The target is thioredoxin from Bacillota.

Target sequence: MLTITTNSFENDVLRADKPVLVDFWAQWCPYCRRIAPAFDKVGEQYADTLISGKINYDEEPQLIERFGIDTIPTLLLFKDGKVLGSVVAPASKAAIEAFIKETLAQ

Starting binder sequence: SARRRRVRRAKRKLLEILPEAEELLERAIAGEPEEDIVDELYELVLERGIPPGPVFKPLWRAFQEAVDAGDEELFRRKVRELAAR

The two are predicted to dock like this:
């Protein structure tokens, strides 16, 4: 599980050789706290096929602006340096898994 | 920028939730657990189509200050200040 920052973003995400699943979160966000265990389990379960990481909304304003993140939690799936898909406020592990499957199938 | 315009609009929309947010404030002043109230306030913001990213942290800070003071007018004043920025 990566902690992705503005300084590490190019290396961690854009230059990655696997898809990267990114969770945008904040401490003050109750939905972010609720989904965090499910996100962590997905990261463990899919480690062979995905890189998983988190971006702190309060600490990384340049990334927030770049990707237009206004609601959190928001998950982005990157592949080959591009945003392949997004989902806002997934409520369960199953919802995260469905997002991954549907986004990678396109 | 388009994001700055969306942020200003979100701040102005906070005025629309004042009556319901003040009901939550009265419950918090009456002693309901802060951790339940913060979730309801967050949900209120989302339900009204207000993106919480740019506004929730300063809104919650204003709410907590008003609870500490027992002062609903303080909350109203601070929300108006946020909406004016």
């Amino acid at each position: 599980m990566l902690t992705i920052t503005t300084n590490s973003f190019e290396n961690d995400v854009l230059r990655a050789d696997k898809p990267v699943l990114v969770d945008f979160w904040a401490q003050w966000c109750p939905y972010c706290r609720r989904i965090a265990p499910a996100f962590d389990k997905v990261g463990e379960q899919y480690a062979d096929t995905l890189i998983s990481g988190k971006i702190n909304y309060d600490e990384e304003p340049q990334l927030i602006e770049r990707f237009g993140i206004d609601t959190i939690p928001t998950l982005l799936l990157f592949k080959d340096g591009k945003v392949l898909g997004s989902v806002v406020a997934p409520a369960s592990k199953a919802a995260i898994e469905a997002f991954i499957k549907e986004t990678l199938a396109q | 920028s388009a994001r700055r315009r969306r942020v200003r609009r979100a701040k102005r929309k906070l005025l629309e939730i004042l009556p319901e947010a003040e009901e939550l404030l009265e419950r918090a002043i009456a002693g309901e657990p802060e951790e339940d109230i913060v979730d309801e306030l967050y949900e209120l913001v989302l339900e009204r189509g207000i993106p919480p990213g740019p506004v929730f942290k300063p809104l919650w800070r204003a709410f907590q200050e008003a609870v500490d003071a027992g002062d609903e007018e303080l909350f109203r004043r601070k929300v108006r200040e946020l909406a004016a920025r």

Every structure and every verdict on binding here is a computed prediction, and none has been measured.

Problem. How does the starting binder respond to Pro51Trp, in the loop before its third helix?

Solution. The change is predicted to weaken binding greatly. Pro51 rests against target Asp70, whereas the tryptophan variant cannot be placed reliably on the target. The loop may need proline's rigidity, its compact shape or both. The starting design remains the current lead.

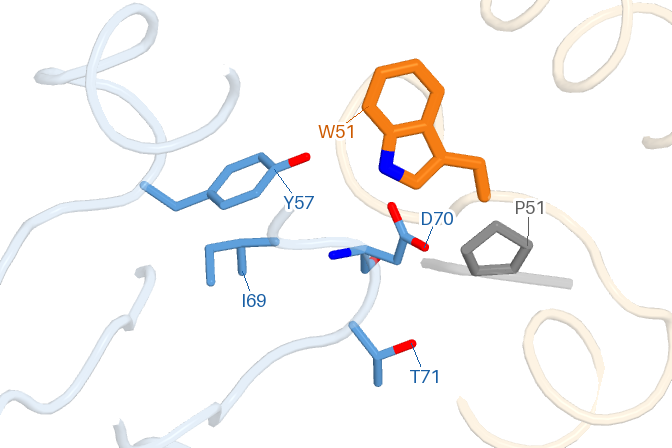
Pro51Trp near target Asp70 and Thr71, with the old side chain in gray, the new one in orange and target residues in blue. Each close-up shows one of several predicted models, with close polar atoms joined by dashes; a bond that most other predictions lack is treated as absent in the text.

Problem. What happens when Arg6Trp, in the binder's first helix, is combined with Glu43Tyr in its second?

Solution. This variant ranks far worse. Arg6 forms a salt bridge with target Asp70, and Glu43 a hydrogen bond with target Tyr31. With both aromatics in place, no dependable complex emerges. Tryptophan cannot replace arginine's charge, but either change could be responsible.

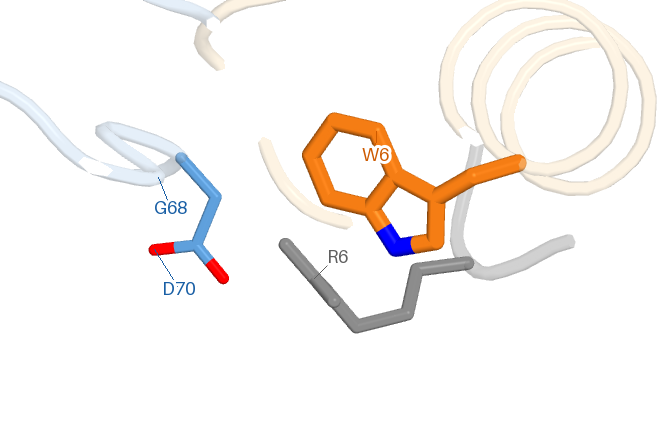
Arg6Trp beside target Gly68 and Asp70.

Problem. How do Pro52Leu and Gly53Tyr fare together at the start of the binder's third helix?

Solution. The pair is predicted to be very damaging. Pro52 lies against target Thr71, while the Gly53 backbone hydrogen-bonds to target Tyr57 and the backbone of Asp70. The variant has no trustworthy bound arrangement. Larger side chains may obstruct this close approach, though their separate effects are unresolved.

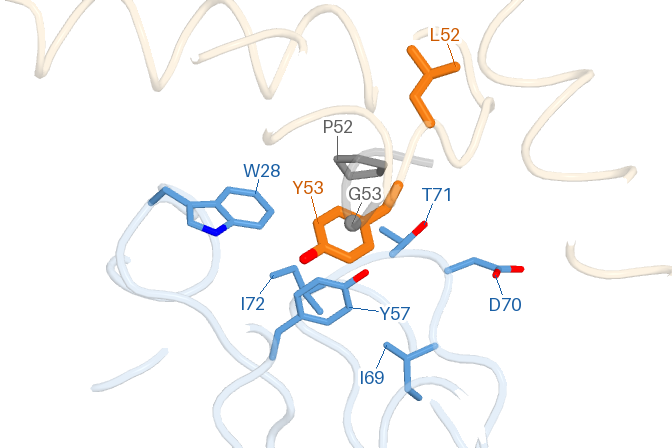
Pro52Leu and Gly53Tyr among target Trp28, Tyr57, Asp70 and Thr71.

Problem. What comes of pairing Leu46Met, in the binder's second helix, with Pro54Leu in its third?

Solution. Together they are predicted to strengthen binding, and this variant becomes the current lead. Met46 keeps leucine's contact with target Tyr31 and also reaches Thr71. Leu54 sits against target Asp70 as proline does, while binder Arg3 loses its salt bridge to that residue. Methionine's longer reach may help, but the credit belongs to the pair.

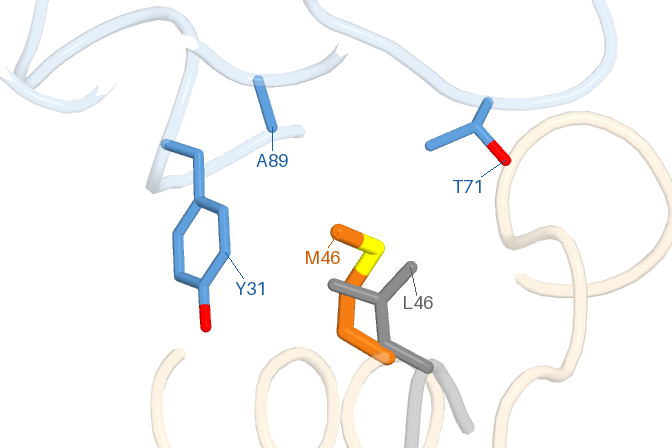
Leu46Met with target Tyr31, Thr71 and Ala89.

Problem. Where does Met46Ile rank against the current lead?

Solution. It ranks worse, so methionine stays. Isoleucine still meets target Tyr31 but no longer Thr71, and binder Lys57 loses its contact with target Trp28. A shorter, branched side chain seems less able than flexible methionine to span Tyr31 and Thr71.

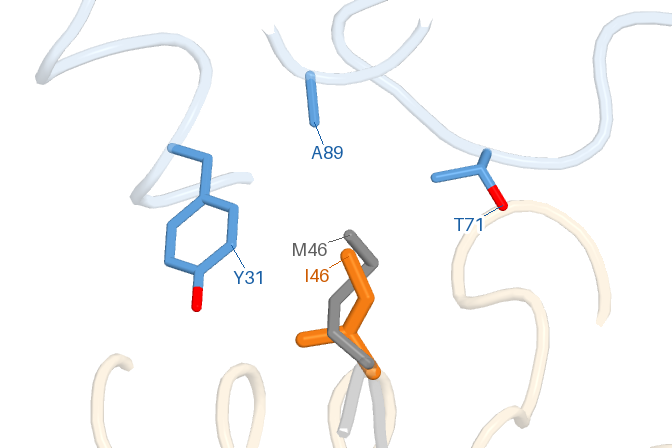
Met46Ile beside target Tyr31, Thr71 and Ala89.

Problem. What is the effect of Arg3Phe, in the binder's first helix, together with Gly53Met?

Solution. These changes are predicted to destabilize the complex severely. In the current lead, Arg3 only grazes target Tyr57, while Gly53 makes its backbone hydrogen bonds to target Tyr57 and Asp70. The variant's placement is too uncertain to show new contacts. Crowding at binder position 53 is plausible, but Arg3Phe may contribute.

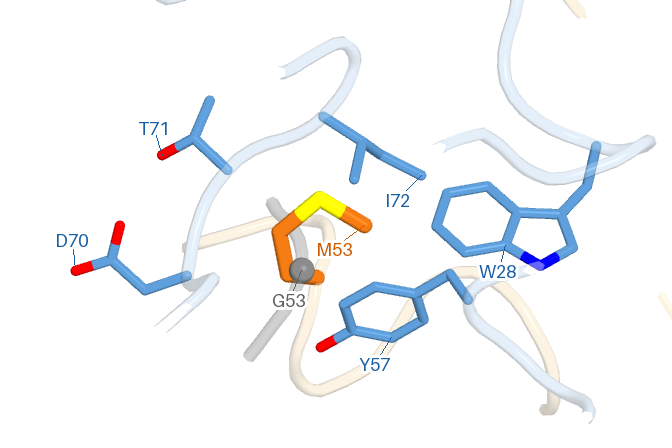
Gly53Met among target Trp28, Tyr57, Asp70 and Ile72.

Problem. How does the polar change Leu54Asn affect the binder?

Solution. The variant is predicted to bind much worse. Leucine leans on target Asp70, whereas asparagine merely brushes target Tyr57. Binder Arg3 gains a hydrogen bond to the backbone of target Ile69, apparently too little to offset the lost packing.

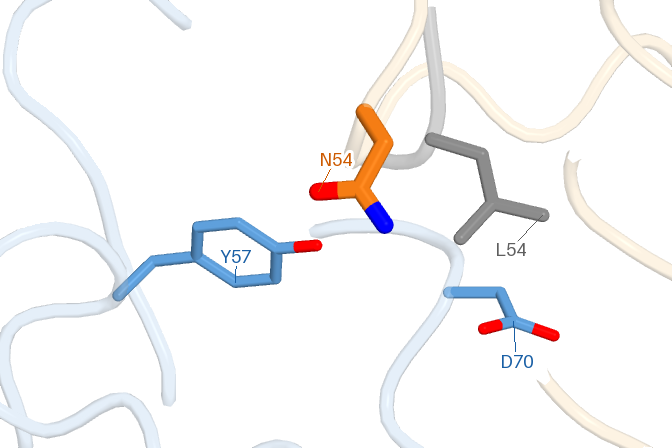
Leu54Asn with target Tyr57 and Asp70.

Problem. What follows from Glu23Arg, in the binder's first helix, combined with Lys57Gly in its third?

Solution. Binding is predicted to weaken sharply. Binder position 23 has no lasting target contact with either side chain. Lys57, however, lies against target Trp28 and Asp58 and forms a salt bridge with the latter, while glycine hardly reaches either. Binder Met46 also loses target Tyr31 and Thr71, although Arg3 regains its salt bridge to target Asp70. Removing lysine is the likelier cause, but it is not tested alone.

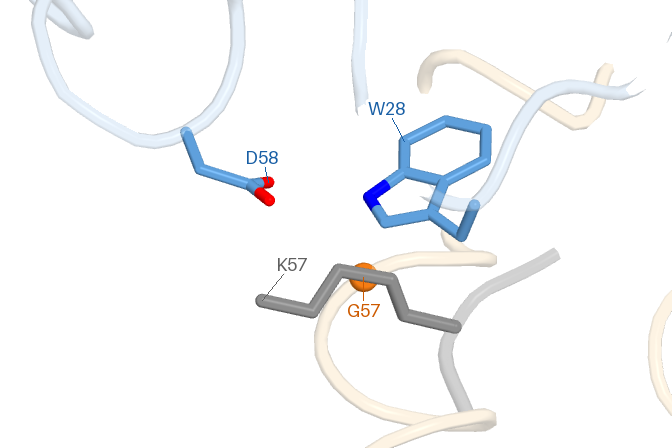
Lys57Gly beside target Trp28 and Asp58.

Problem. What does Glu43Ala do in the binder's second helix?

Solution. It is predicted to be advantageous and joins the current lead. Both side chains only skim target Tyr31, so the local contacts do not explain the gain. Elsewhere, binder Val38 comes to rest on target Pro30, while binder Asp39 gives up its packing there and its salt bridge to target Arg33. The helix may be settling a little differently.

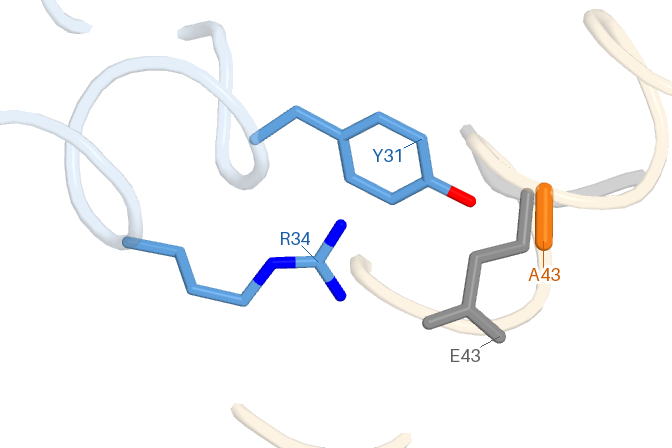
Glu43Ala near target Tyr31 and Arg34.

Problem. How does the binder's loop take Pro51Ile?

Solution. This variant ranks far below the current lead. Proline's contact with target Asp70 gives way to a complex that cannot be modelled with confidence. Isoleucine is much smaller than tryptophan, which suggests that the loop depends on proline's backbone constraint as well as any limit on size.

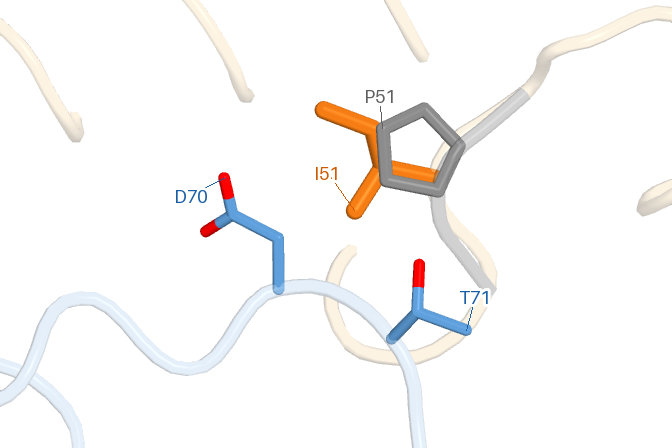
Pro51Ile with target Asp70 and Thr71.

Problem. What is the result of Asp39Gly, in the binder's second helix?

Solution. The change is predicted to stabilize the complex and is carried forward. Aspartate and glycine alike make only glancing contact with target Pro30 and Tyr31, but binder Glu35 now forms a salt bridge with target Arg33. Removing a nearby negative charge may favor that pairing, enough to outweigh glycine's usual cost in a helix.

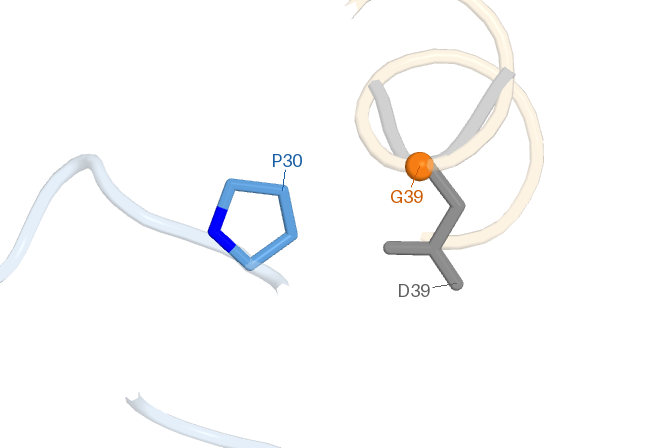
Asp39Gly beside target Pro30.

Problem. How does Tyr42His, an exchange of rings in the binder's second helix, turn out?

Solution. It is predicted to be highly damaging. Tyr42 nestles against target Cys29, Pro30 and Tyr31 and hydrogen-bonds to the backbone of target Ile72. With histidine, no reliable binding mode appears. The smaller, more polar ring probably cannot cover that surface and also reach the backbone as tyrosine's hydroxyl does.

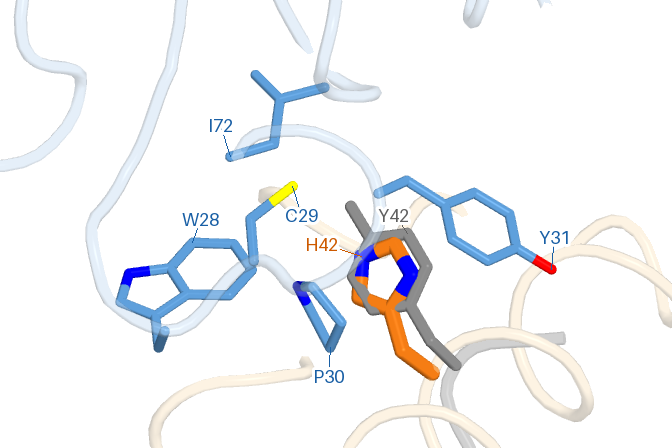
Tyr42His among target Cys29, Pro30, Tyr31 and Ile72.

Problem. What does Arg3Pro do near the start of the binder's first helix?

Solution. The variant is predicted to bind far worse. In the current lead Arg3 hydrogen-bonds to target Tyr57, while proline holds no consistent target contact. The salt bridge from binder Glu35 to target Arg33 also disappears. A long hydrogen-bond donor seems useful here, and proline may alter the helix as well.

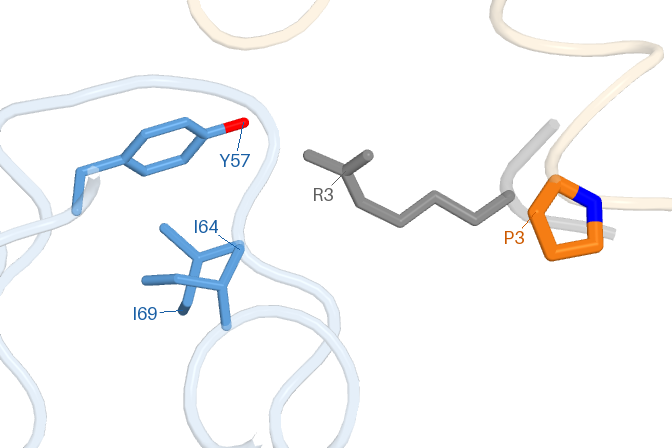
Arg3Pro near target Tyr57, Ile64 and Ile69.

Problem. How does the binder fare with Ala43Gly?

Solution. The change is predicted to be tolerated, ranking about level with the current lead, which keeps alanine. Either residue has only faint contact with target Tyr31, so alanine's methyl group appears to add little to the interface.

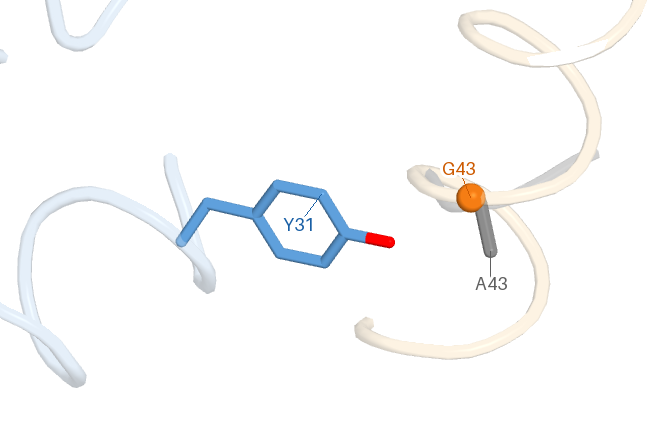
Ala43Gly beside target Tyr31.

Problem. What does Leu54Asn do now that the binder carries Ala43 and Gly39?

Solution. Once more it ranks far worse. Asparagine now hydrogen-bonds to target Tyr57, but leucine's packing against target Asp70 is gone. Binder Glu35 loses its salt bridge to target Arg33, and binder Lys57 its packing against target Asp58. A new hydrogen bond seems a poor trade for a well-fitting nonpolar side chain here.

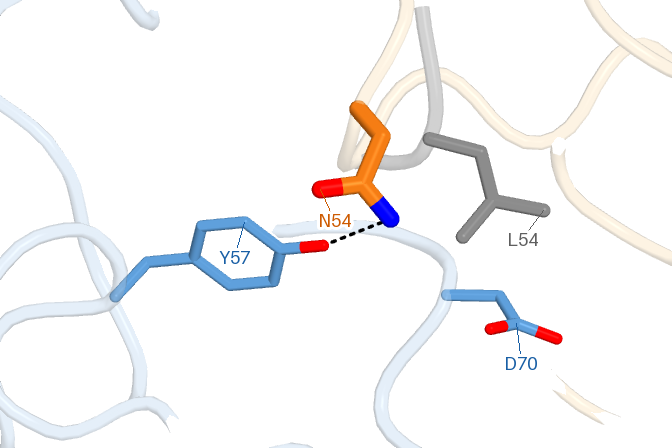
Leu54Asn near target Tyr57 and Asp70.

Problem. What happens when the binder takes Met46Ser and Pro51Ser together?

Solution. The pair is predicted to weaken binding substantially. Ser51 preserves the contact with target Asp70, but Ser46 loses methionine's hold on target Tyr31 and Thr71. The bridge between binder Glu35 and target Arg33 goes too. Shorter reach and a looser loop could both contribute.

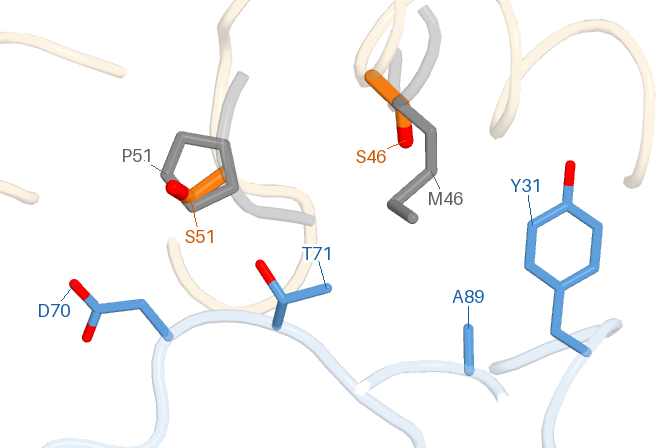
Met46Ser and Pro51Ser with target Tyr31, Asp70, Thr71 and Ala89.

Problem. How does Pro51Thr compare with the current lead?

Solution. It is predicted to destabilize the complex greatly. Proline sits against target Asp70, while the threonine variant finds no convincing position on the target. Large, small, polar and nonpolar replacements all appear in much poorer variants, consistent with proline's ring setting the loop's shape.

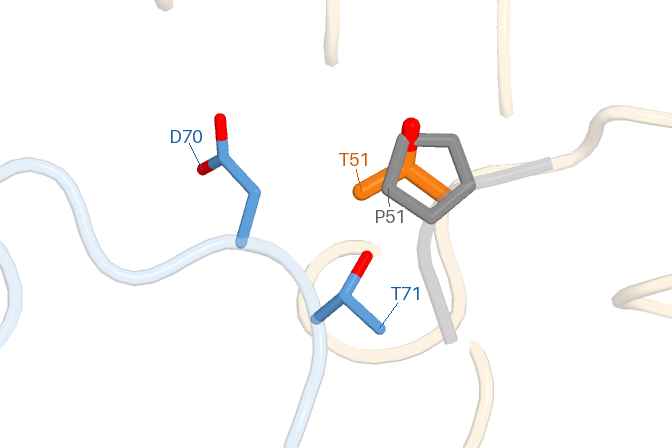
Pro51Thr beside target Asp70 and Thr71.

Problem. What is the effect of Gly53Leu on its own?

Solution. The variant ranks much worse. Leucine keeps the backbone hydrogen bond to target Asp70 and presses against target Tyr57 and the stretch from Ile69 to Ile72, but the hydrogen bond to Tyr57 is lost and the binder shifts. Binder Tyr42 gains packing against target Ile72, and binder Glu47 a hydrogen bond to target Tyr31. Meanwhile binder Arg3, Glu35 and Val38 lose their respective links to target Tyr57, Arg33 and Pro30. A side chain here apparently pries the binder out of its better fit.

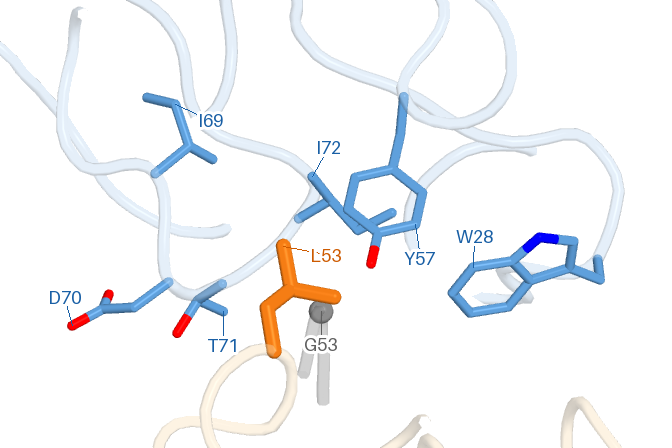
Gly53Leu among target Tyr57, Ile69, Asp70, Thr71 and Ile72.

Problem. What comes of Lys57Gly combined with Glu73Arg, in the binder's fourth helix?

Solution. This combination is predicted to bind far worse and yields no reliable complex. In the current lead, Lys57 engages target Trp28 and Asp58, while Glu73 has no persistent target contact. Both variants containing Lys57Gly fare badly, which points to the lysine, although each also carries a charge reversal.

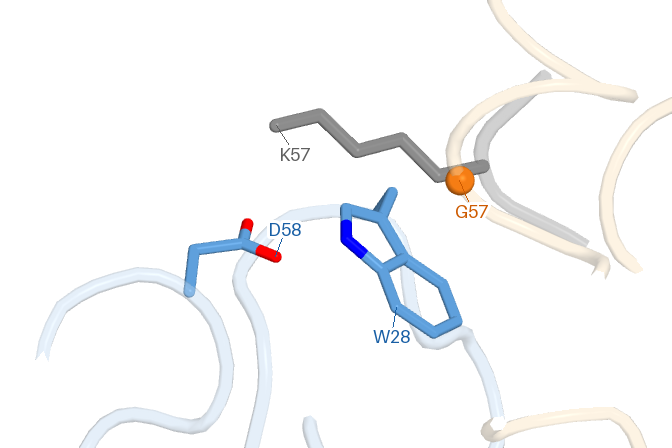
Lys57Gly with target Trp28 and Asp58.

The best design overall carries Asp39Gly, Glu43Ala, Leu46Met and Pro54Leu. It ranks far better than the starting binder, and its interface is predicted with confidence.

Final binder sequence: SARRRRVRRAKRKLLEILPEAEELLERAIAGEPEEDIVGELYALVMERGIPPGLVFKPLWRAFQEAVDAGDEELFRRKVRELAAR

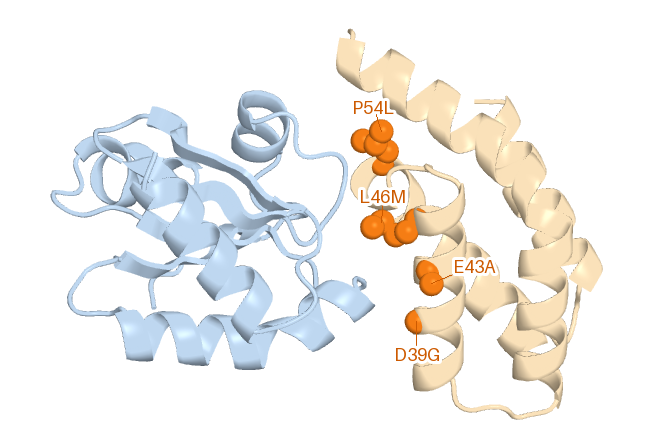
The whole final complex, with the target in pale blue, the binder in pale orange and the side chains that differ from the start as orange spheres.

The predictions favor a binder that fits closely against the target loop from Asp70 to Ile72. That means proline at binder position 51, Pro52 against target Thr71, and glycine at 53, whose backbone bonds to target Tyr57 and Asp70. At binder position 54, nonpolar leucine is strongly preferred to asparagine. On the binder's second helix, the favored residues are tyrosine at 42, covering target Cys29 to Tyr31 and reaching the Ile72 backbone, and long, flexible methionine at 46, spanning target Tyr31 and Thr71.

Around this core, the best-ranked design keeps long, positively charged side chains: Lys57 for target Trp28 and Asp58, Arg3 for target Tyr57, and Arg6 for target Asp70, although only Arg3 is tested alone. Small, uncharged residues are favored over acidic ones at binder positions 39 and 43, and with them binder Val38 meets target Pro30 and binder Glu35 pairs with target Arg33.

The predictions argue against replacing binder Pro51, adding bulk at 53, or shortening the side chains at 3, 42, 46 and probably 57. They also disfavor changes that gain a local contact at the expense of the fit across the rest of the interface.